Editing a minibinder against the repressor CzrA

The target is CzrA from Arachnia, a helix-turn-helix transcriptional repressor, and the sequence used may cover just one domain of it.

Target sequence: MDGVPAARISDYEPVSALFKALANPVRAAIVHLLSDRERTVGQLVEALGLPQPLVSQHLRVLRGALMVATRRQGQEIWYSVCDQHVAHILGDAMKHTQEGKHDHDH

The binder is a miniprotein of 77 residues.

Starting design: SNYYLSEDIILDILKGIQPPNFDVDVIPEGPDTADVVVFFFKPSGKVLQDVFEVDKYKTTIDELIRLFREKEKELVQ

Predicted structure:
């Protein structure tokens, strides 16, 4: 069977974990806001209109899932996406949901 | 004594003693260290923050609490 690679289910566990981390509207919004630049927790709180403890809890989940990274500058902690692949995946998913919405809303 | 303060343990301790209008987060910094972020909520709605480092293997619980209380005092000034 040339041309069809063998698949082990365990090879898909990392990508499954990535989608599980994004399977929450707050976490998806955080990743989207971080896609174009670094932000502090305070900036995310202001943009989302959510309490800081909730934003920090979701950032801990995203940090543990290796989707966001931190950089300390003086007395500030700045968050960013770990790489642009995550940003592109989320952006494409958002475009997909908008493109299909027109026909479904009838 | 020689014990280990994981990020989760540090967070649990500080969450249990934080006063009203404060919150904390704990961020890994290196293999042996973590940053503790202290947030203070002013009545205006502004959020101030400060950070101190913890050595997960050398910092005692008493020292952790002392450092946190120092940041509380600094932030309310």
């Amino acid at each position: 069977m040339d041309g069809v690679p063998a698949a082990r289910i365990s090879d898909y566990e990392p990508v499954s974990a990535l989608f599980k981390a994004l399977a929450n509207p707050v976490r998806a919004a955080i990743v989207h806001l971080l896609s174009d630049r670094e932000r502090t927790v305070g900036q995310l709180v202001e943009a989302l209109g959510l309490p800081q403890p909730l934003v920090s809890q979701h950032l801990r989940v995203l940090r543990g899932a290796l989707m966001v990274a931190t950089r300390r500058q003086g007395q500030e902690i700045w968050y960013s996406v770990c790489d642009q692949h995550v940003a592109h995946i989320l952006g494409d998913a958002m475009k997909h949901t908008q493109e299909g919405k027109h026909d479904h809303d009838h | 004594s020689n014990y280990y303060l994981s990020e989760d343990i540090i967070l649990d301790i500080l969450k249990g003693i934080q006063p009203p209008n404060f919150d904390v987060d704990v961020i890994p910094e290196g293999p042996d260290t973590a940053d503790v972020v202290v947030f203070f909520f002013k009545p205006s709605g502004k959020v101030l923050q400060d950070v101190f480092e913890v050595d997960k293997y050398k910092t005692t619980i008493d020292e952790l609490i002392r450092l946190f209380r120092e940041k509380e005092k600094e932030l309310v000034q």

The site on the target takes in helical residues (Val41, Val45, Gln52, Pro53, Ser56, Arg60, Arg63), strand residues (Thr70, Arg72, Glu76, Ile77, Tyr79) and loop residues (Thr40, Gln75). Every structure and binding effect described here is a prediction, and nothing has been measured.

Edits always belong to the binder. Each candidate is made from the running best, initially the starting design, and compared with it. Its edits are carried forward only if it becomes the new running best.

Candidate 1. Problem: On the binder's second strand, Phe39 packs against target Val41 and Gln52. On its third, Gln49 hydrogen-bonds to the backbone of target Gln75. What do p.Phe39Gln and p.Gln49Arg do together? Solution: The pair is predicted to impair binding. No reliable pose emerges, so the new contacts are unknown. Replacing a broad nonpolar ring with a polar amide may cost packing, but either edit could be responsible.

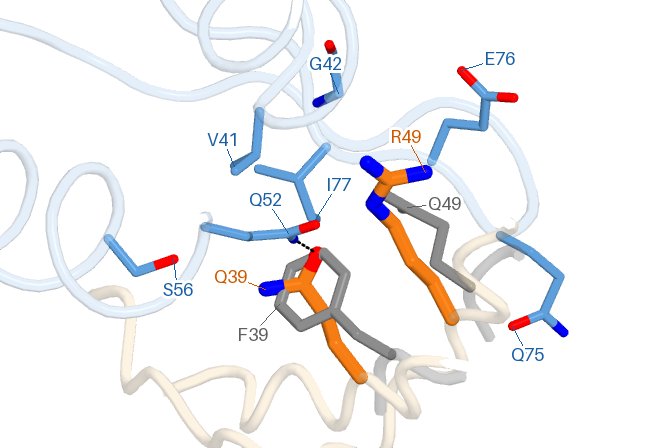
The edits p.Phe39Gln and p.Gln49Arg with target Val41, Gln52 and Gln75, showing old side chains in gray, new ones in orange and target residues in blue. In every panel, a dashed line is a polar contact in that particular model; some don't hold up in repeat predictions, and the text doesn't count them.

Candidate 2. Problem: What happens with p.Phe39Leu alone, which puts an aliphatic side chain in place of the ring lying against target Val41 and Gln52? Solution: This edit is expected to reduce affinity, and the binder's placement becomes uncertain. Leucine is nonpolar too, so the position probably depends on the size or flat shape of the ring.

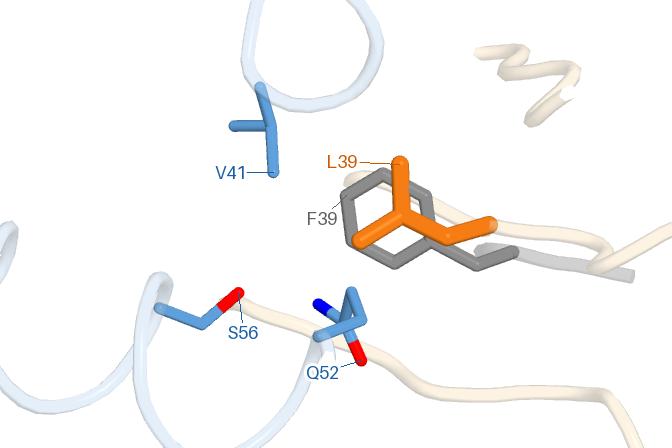
The edit p.Phe39Leu beside target Val41, Gln52 and Ser56.

Candidate 3. Problem: Binder Asp25, on the first strand, forms salt bridges with target Arg60 and Arg63, while binder Phe41, on the second, rests on target Gln52. How does p.Asp25Ser with p.Phe41Ile fare? Solution: The combination is predicted to destabilize the complex, and it yields no trustworthy arrangement. Uncharged serine cannot form those salt bridges, a plausible cost, though the isoleucine may also contribute.

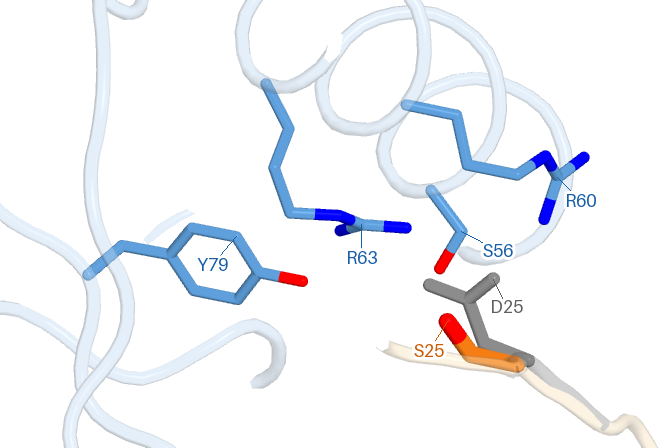
The edit p.Asp25Ser, laid onto the earlier design's pose, with target Arg60 and Arg63.

Candidate 4. Problem: Each binder strand offers a valine. Val26 makes a backbone hydrogen bond to target Arg63, and Val37 touches target Ile77. Val51 meets target Arg72, Gln75 and Ile77, and its backbone bonds to Gln75. What follows from p.Val26Tyr, p.Val37Phe and p.Val51Trp? Solution: Together they are predicted to impair binding. The model cannot settle on a docking position. Three large rings may crowd surfaces that fit small side chains, but none can be singled out.

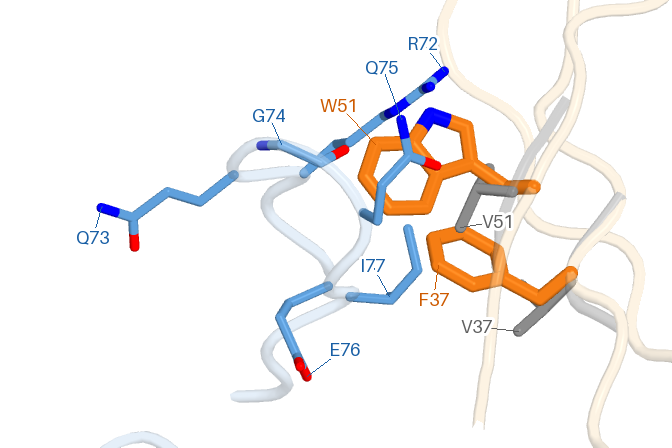
The edits p.Val51Trp and p.Val37Phe, laid onto the earlier design's pose, with target Arg72, Gln75 and Ile77.

Candidate 5. Problem: Binder Asp25 pairs with target Arg60 and Arg63, second-strand Asp35 pairs with target Arg72, and third-strand Asp50 leans on target Gln75. What is the effect of p.Asp25Glu, p.Asp35Ser and p.Asp50Asn? Solution: The set is expected to reduce affinity, with no dependable pose to inspect. Two acidic groups disappear and another gains a longer tether, which may upset charge pairing with the target's arginines.

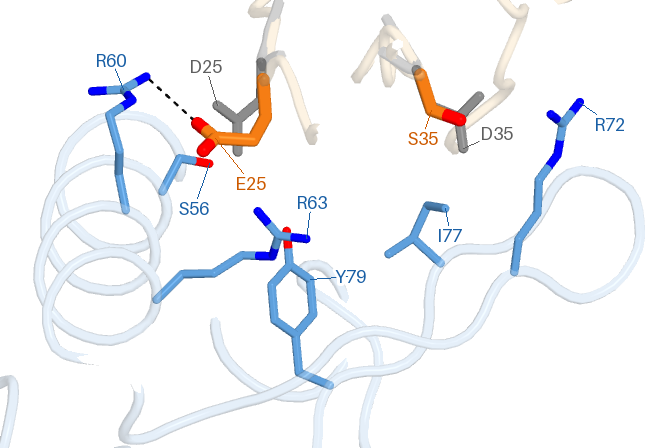
The edits p.Asp25Glu and p.Asp35Ser with target Arg60, Arg63 and Arg72.

Candidate 6. Problem: On the binder's third strand, Val47 has no lasting contact with the target, and Asp50 packs against target Gln75. Where do p.Val47Thr and p.Asp50Gly lead? Solution: They are predicted to improve binding, and this candidate becomes the running best. Thr47 stays clear of the target, and Gly50 only grazes Gln75. The contacts do not explain the gain. Glycine might let the strand settle more comfortably, but the two edits are not tested apart.

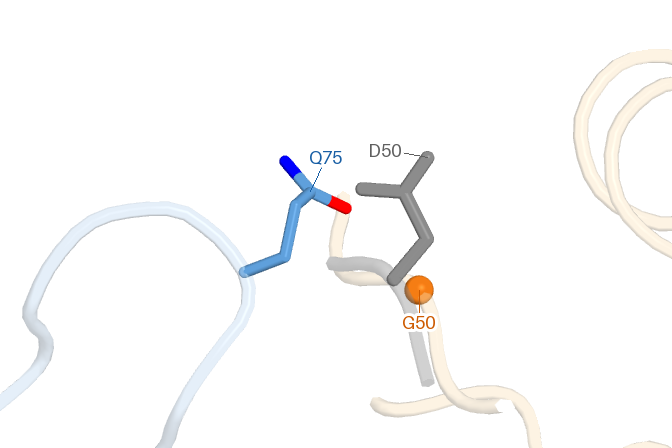
The edit p.Asp50Gly beside target Gln75.

Candidate 7. Problem: Binder Phe39 still lies against target Val41 and Gln52. What does p.Phe39Ile do? Solution: It is predicted to destabilize the complex severely, leaving the binder without a well-defined position. Isoleucine suits strands in general, yet like leucine it probably cannot supply the flat face that this patch of the target accommodates.

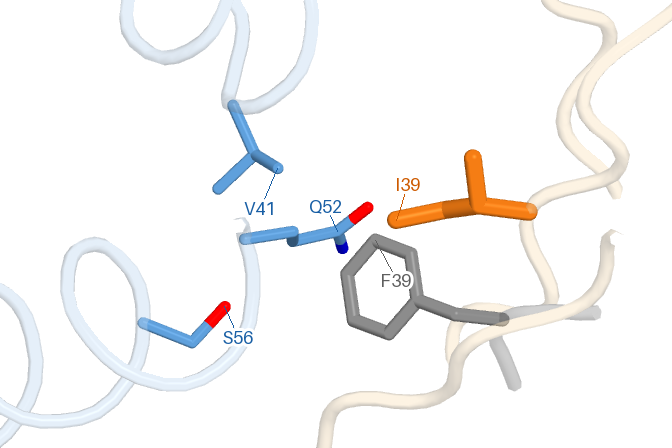
The edit p.Phe39Ile with target Val41, Gln52 and Ser56.

Candidate 8. Problem: Binder Ile27, on the first strand, packs against target Arg63, Thr70 and Ile77. Binder Phe39 covers target Val41 and Gln52, and third-strand Glu53 has no steady partner. How do p.Ile27Val, p.Phe39Asp and p.Glu53Lys turn out? Solution: They are expected to reduce affinity sharply, and no credible pose remains. A charged group beside nonpolar Val41 is the leading suspect, since milder replacements of Phe39 are unfavorable even alone.

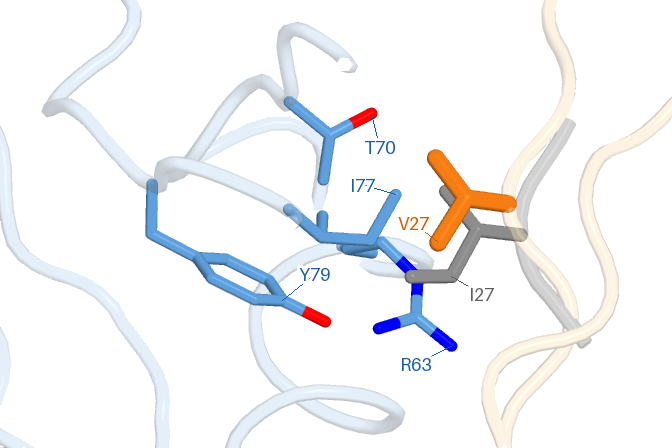
The edit p.Ile27Val, laid onto the earlier design's pose, with target Arg63, Thr70 and Ile77.

Candidate 9. Problem: In the running best, first-strand Asp23 touches target Pro53, while binder Val51 packs on target Arg72 and Gln75 and keeps its backbone bond to Gln75. What comes of p.Asp23Gly with p.Val51Arg? Solution: The pair is predicted to impair binding greatly. With the docking unresolved, the cause is a guess: the new arginine may repel target Arg72, and glycine has no side chain to rest on Pro53.

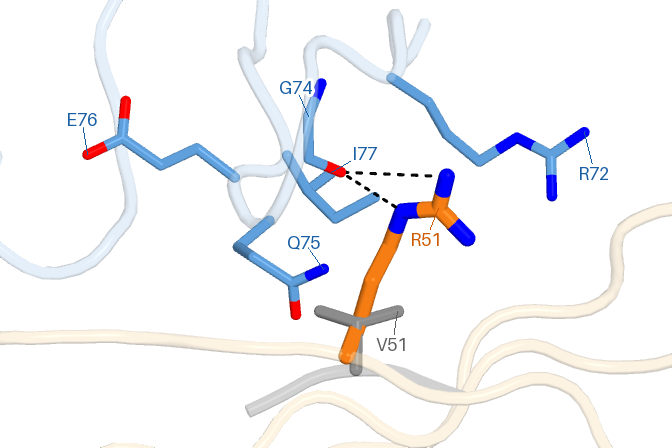
The edit p.Val51Arg with target Arg72, Gln75 and Ile77.

Candidate 10. Problem: Binder Asp23 sits against target Pro53, and Glu29, farther along the same strand, just brushes target Arg72. What about p.Asp23Glu with p.Glu29Phe? Solution: These edits are predicted to destabilize the complex, and they give no convincing pose. Position 23 keeps its charge, so extra length may matter there, although the new ring at position 29 could also be the cause.

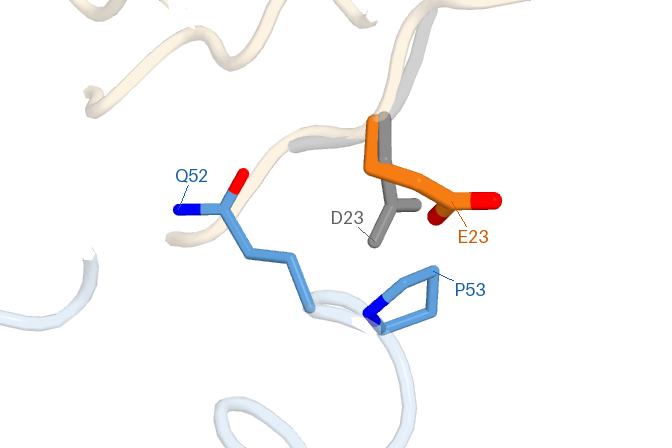
The edit p.Asp23Glu beside target Gln52 and Pro53.

Candidate 11. Problem: Binder Asp23 meets target Pro53, binder Ile27 meets target Arg63, Thr70 and Ile77, and binder Phe39 meets target Val41 and Gln52. How does a candidate with p.Asp23Leu, p.Ile27His and p.Phe39His compare? Solution: It is expected to reduce affinity by a wide margin, and its position on the target is unclear. Polar histidines replace two nonpolar packing residues while an acid becomes nonpolar, so several mismatches may add up.

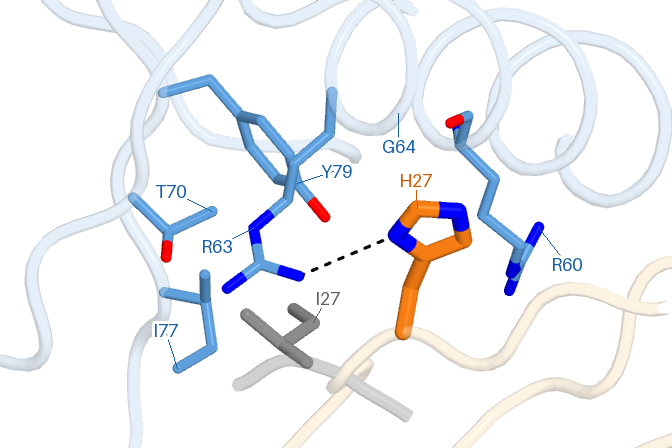
The edit p.Ile27His with target Arg63, Thr70 and Ile77.

Candidate 12. Problem: Binder Phe39 packs on target Val41 and Gln52, binder Val51 on target Arg72 and Gln75, and Arg66, in the binder's second helix, has no steady target contact. What results from p.Phe39Tyr, p.Val51Ile and p.Arg66Lys? Solution: Predicted binding is about unchanged, so the running best stands. Tyr39 keeps Gln52 but loses Val41. Ile51 retains the valine's contacts and backbone bond and also reaches target Ile77, while Lys66 stays out of contact. Preserving a six-membered ring and a branched nonpolar side chain probably preserves the fit.

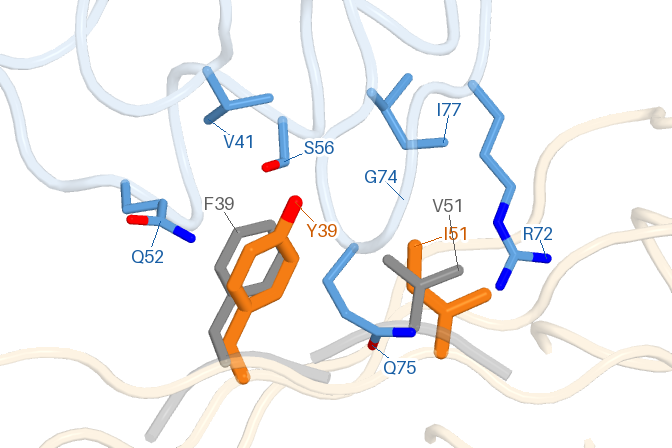
The edits p.Val51Ile and p.Phe39Tyr with target Val41, Gln52, Arg72, Gln75 and Ile77.

Candidate 13. Problem: Lys15, in the binder's first helix, lies near the like charge of target Arg60. First-strand Pro28 skims target Arg63 and Thr70, and binder Gln49 bonds to the backbone of target Gln75. What do p.Lys15Arg, p.Pro28Ser and p.Gln49Lys bring? Solution: They are predicted to impair binding heavily, with no reliable placement. Both candidates with a positive charge at position 49 fare poorly, though neither isolates it. Losing proline's rigidity could matter too.

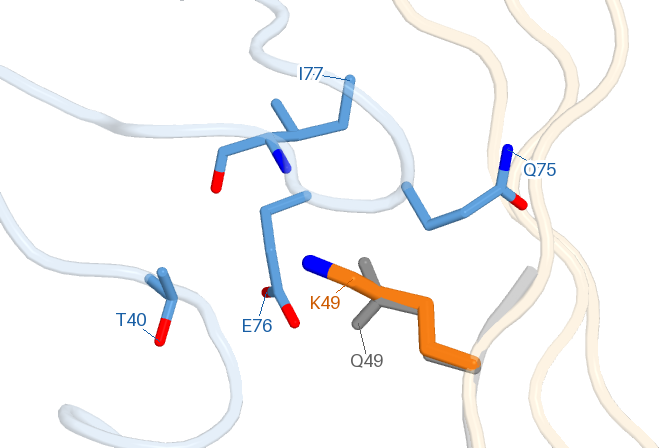
The edit p.Gln49Lys, laid onto the earlier design's pose, with target Thr40, Gln75, Glu76 and Ile77.

Candidate 14. Problem: Binder Phe41 now packs against target Gln52 and Pro53. What is the effect of p.Phe41Met? Solution: This single edit is expected to enhance affinity greatly and gives the new running best. Met41 packs on Gln52 alone, and Lys71, in the binder's second helix, gains a hydrogen bond to target Gln75. A flexible, unbranched side chain may let the binder seat itself better than a rigid ring allows.

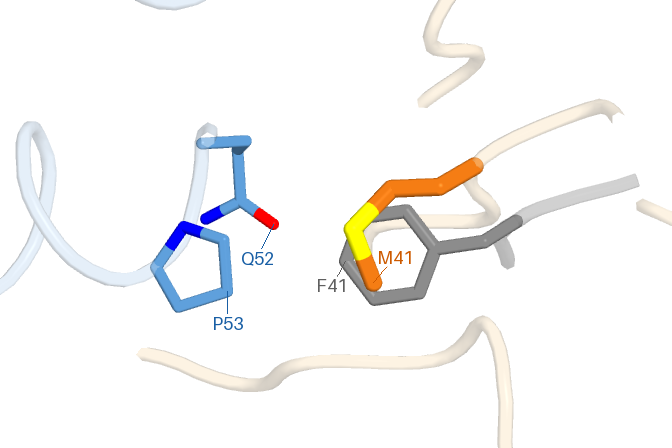
The edit p.Phe41Met beside target Gln52 and Pro53.

Candidate 15. Problem: Binder Asp23 now hydrogen-bonds to target Gln52 and packs against both Gln52 and Pro53. How does p.Asp23Trp fare? Solution: The edit is predicted to destabilize the complex greatly. Trp23 still touches Pro53 but loses both the packing and the hydrogen bond with Gln52. A short polar side chain seems to suit this spot, which agrees with the earlier candidates carrying glycine, glutamate or leucine here.

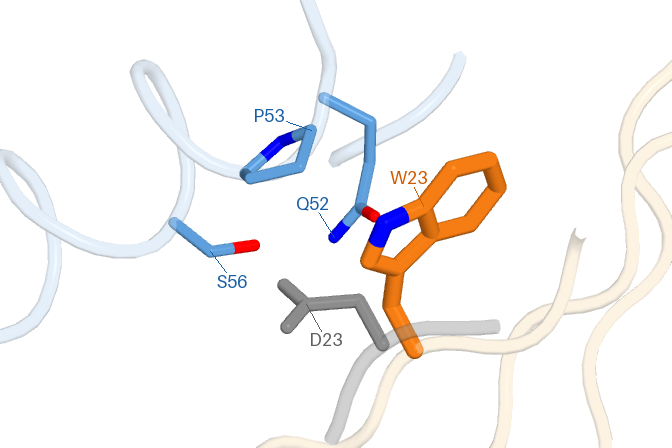
The edit p.Asp23Trp with target Gln52, Pro53 and Ser56.

Candidate 16. Problem: Glu29, on the binder's first strand, now makes no steady contact with the target. What does p.Glu29Ser do? Solution: It is expected to leave affinity much the same, and it is not kept. Ser29 finds no partner either, so the charge here appears dispensable.

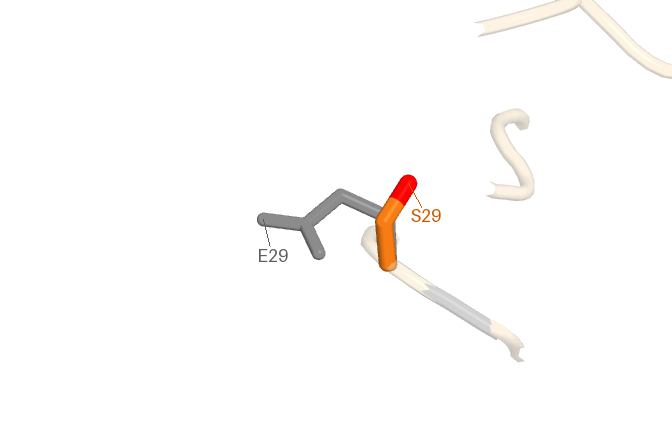
The edit p.Glu29Ser, with no target residue near enough to draw.

Candidate 17. Problem: Leu67, in the binder's second helix, has no lasting target contact. What follows from p.Leu67Arg? Solution: The predicted stability of the complex hardly moves, and the running best stays. Arg67 also remains out of contact, which probably explains why so large a chemical change matters so little.

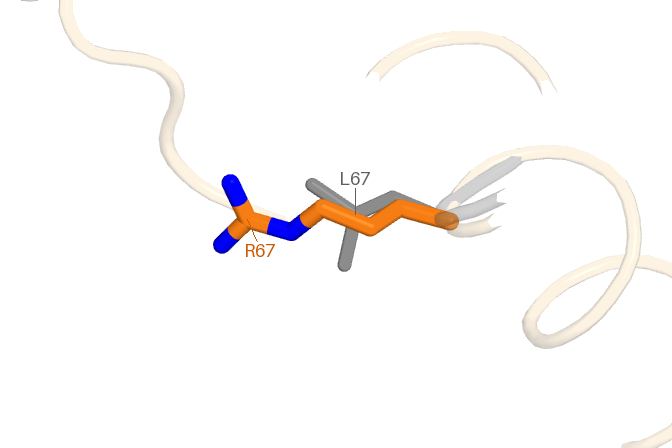
The edit p.Leu67Arg, with no target residue in the view.

Candidate 18. Problem: Binder Gln49 bonds to the backbone of target Gln75. Neither Tyr57, in a binder loop, nor Glu72, in its second helix, steadily touches the target. What comes of p.Gln49Glu, p.Tyr57Asn and p.Glu72Gln? Solution: The trio is predicted to stabilize the complex and becomes the running best. Glu49 bonds to the backbone of target Ile77 instead and packs on target Glu76, despite their like charges. Binder Val51 also gains Glu76, and binder Asp35 stops packing on target Arg72 but keeps the salt bridge. Asn57 and Gln72 stay out of contact. A carboxylate accepting a backbone hydrogen bond may account for the gain, though no edit is isolated.

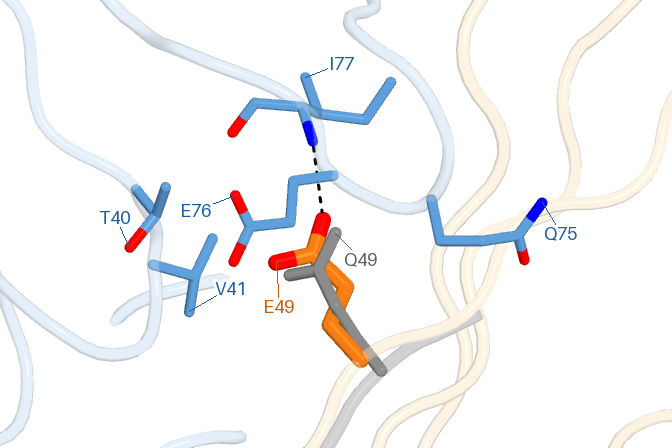
The edit p.Gln49Glu with target Gln75, Glu76 and Ile77.

Candidate 19. Problem: Binder Ile27 packs on target Arg63, Thr70 and Ile77, and Glu74, in the binder's second helix, lightly touches target Gln75. What happens with p.Ile27Val and p.Glu74Met? Solution: No real change in affinity is expected, and the edits are not carried forward. Val27 holds Arg63 and Thr70 but loses Ile77, and Met74 has no steady contact. Valine seems adequate here, which suggests that the other edits drive the loss in candidate 8.

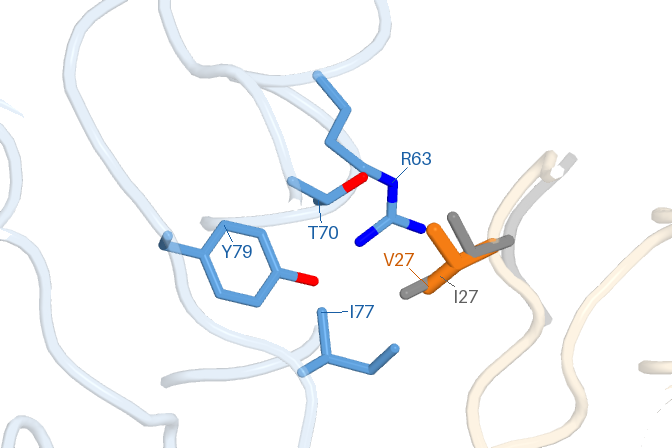
The edit p.Ile27Val with target Arg63, Thr70 and Ile77.

The best design overall is candidate 18, which carries p.Phe41Met, p.Val47Thr, p.Gln49Glu, p.Asp50Gly, p.Tyr57Asn and p.Glu72Gln. It is predicted to bind far better than the starting design, and its interface is modelled with confidence.

Final design: SNYYLSEDIILDILKGIQPPNFDVDVIPEGPDTADVVVFFMKPSGKTLEGVFEVDKNKTTIDELIRLFREKQKELVQ

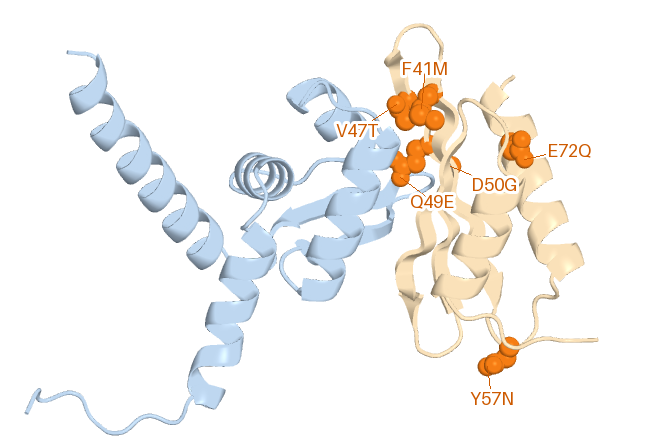
The whole final complex, with the target in pale blue, the binder in pale orange and side chains that differ from the start as orange spheres.

What does this target want from a binder? The predictions favor an interface carried mainly by three strands. Around target Val41, Gln52 and Pro53, where single edits give the clearest evidence, they favor a six-membered aromatic ring at binder position 39, flexible methionine at 41 and a short hydrogen-bonding aspartate at 23.

Elsewhere the evidence comes from combined edits and modelled contacts. It favors binder Asp25 and Asp35 opposite target Arg60, Arg63 and Arg72, and modest, branched nonpolar side chains at binder positions 27, 37 and 51 around target Ile77. Backbone hydrogen bonds from binder Val26 and Val51 persist in the final design, and glutamate at 49 and glycine at 50 each arrive in a favored combination.

The predictions argue against aliphatic replacements at binder position 39 and bulk at 23. More tentatively, they disfavor small polar or charged residues at 39, large rings at 37 and 51, positive charge at 49 and 51, and removing the acids that face the target's arginines.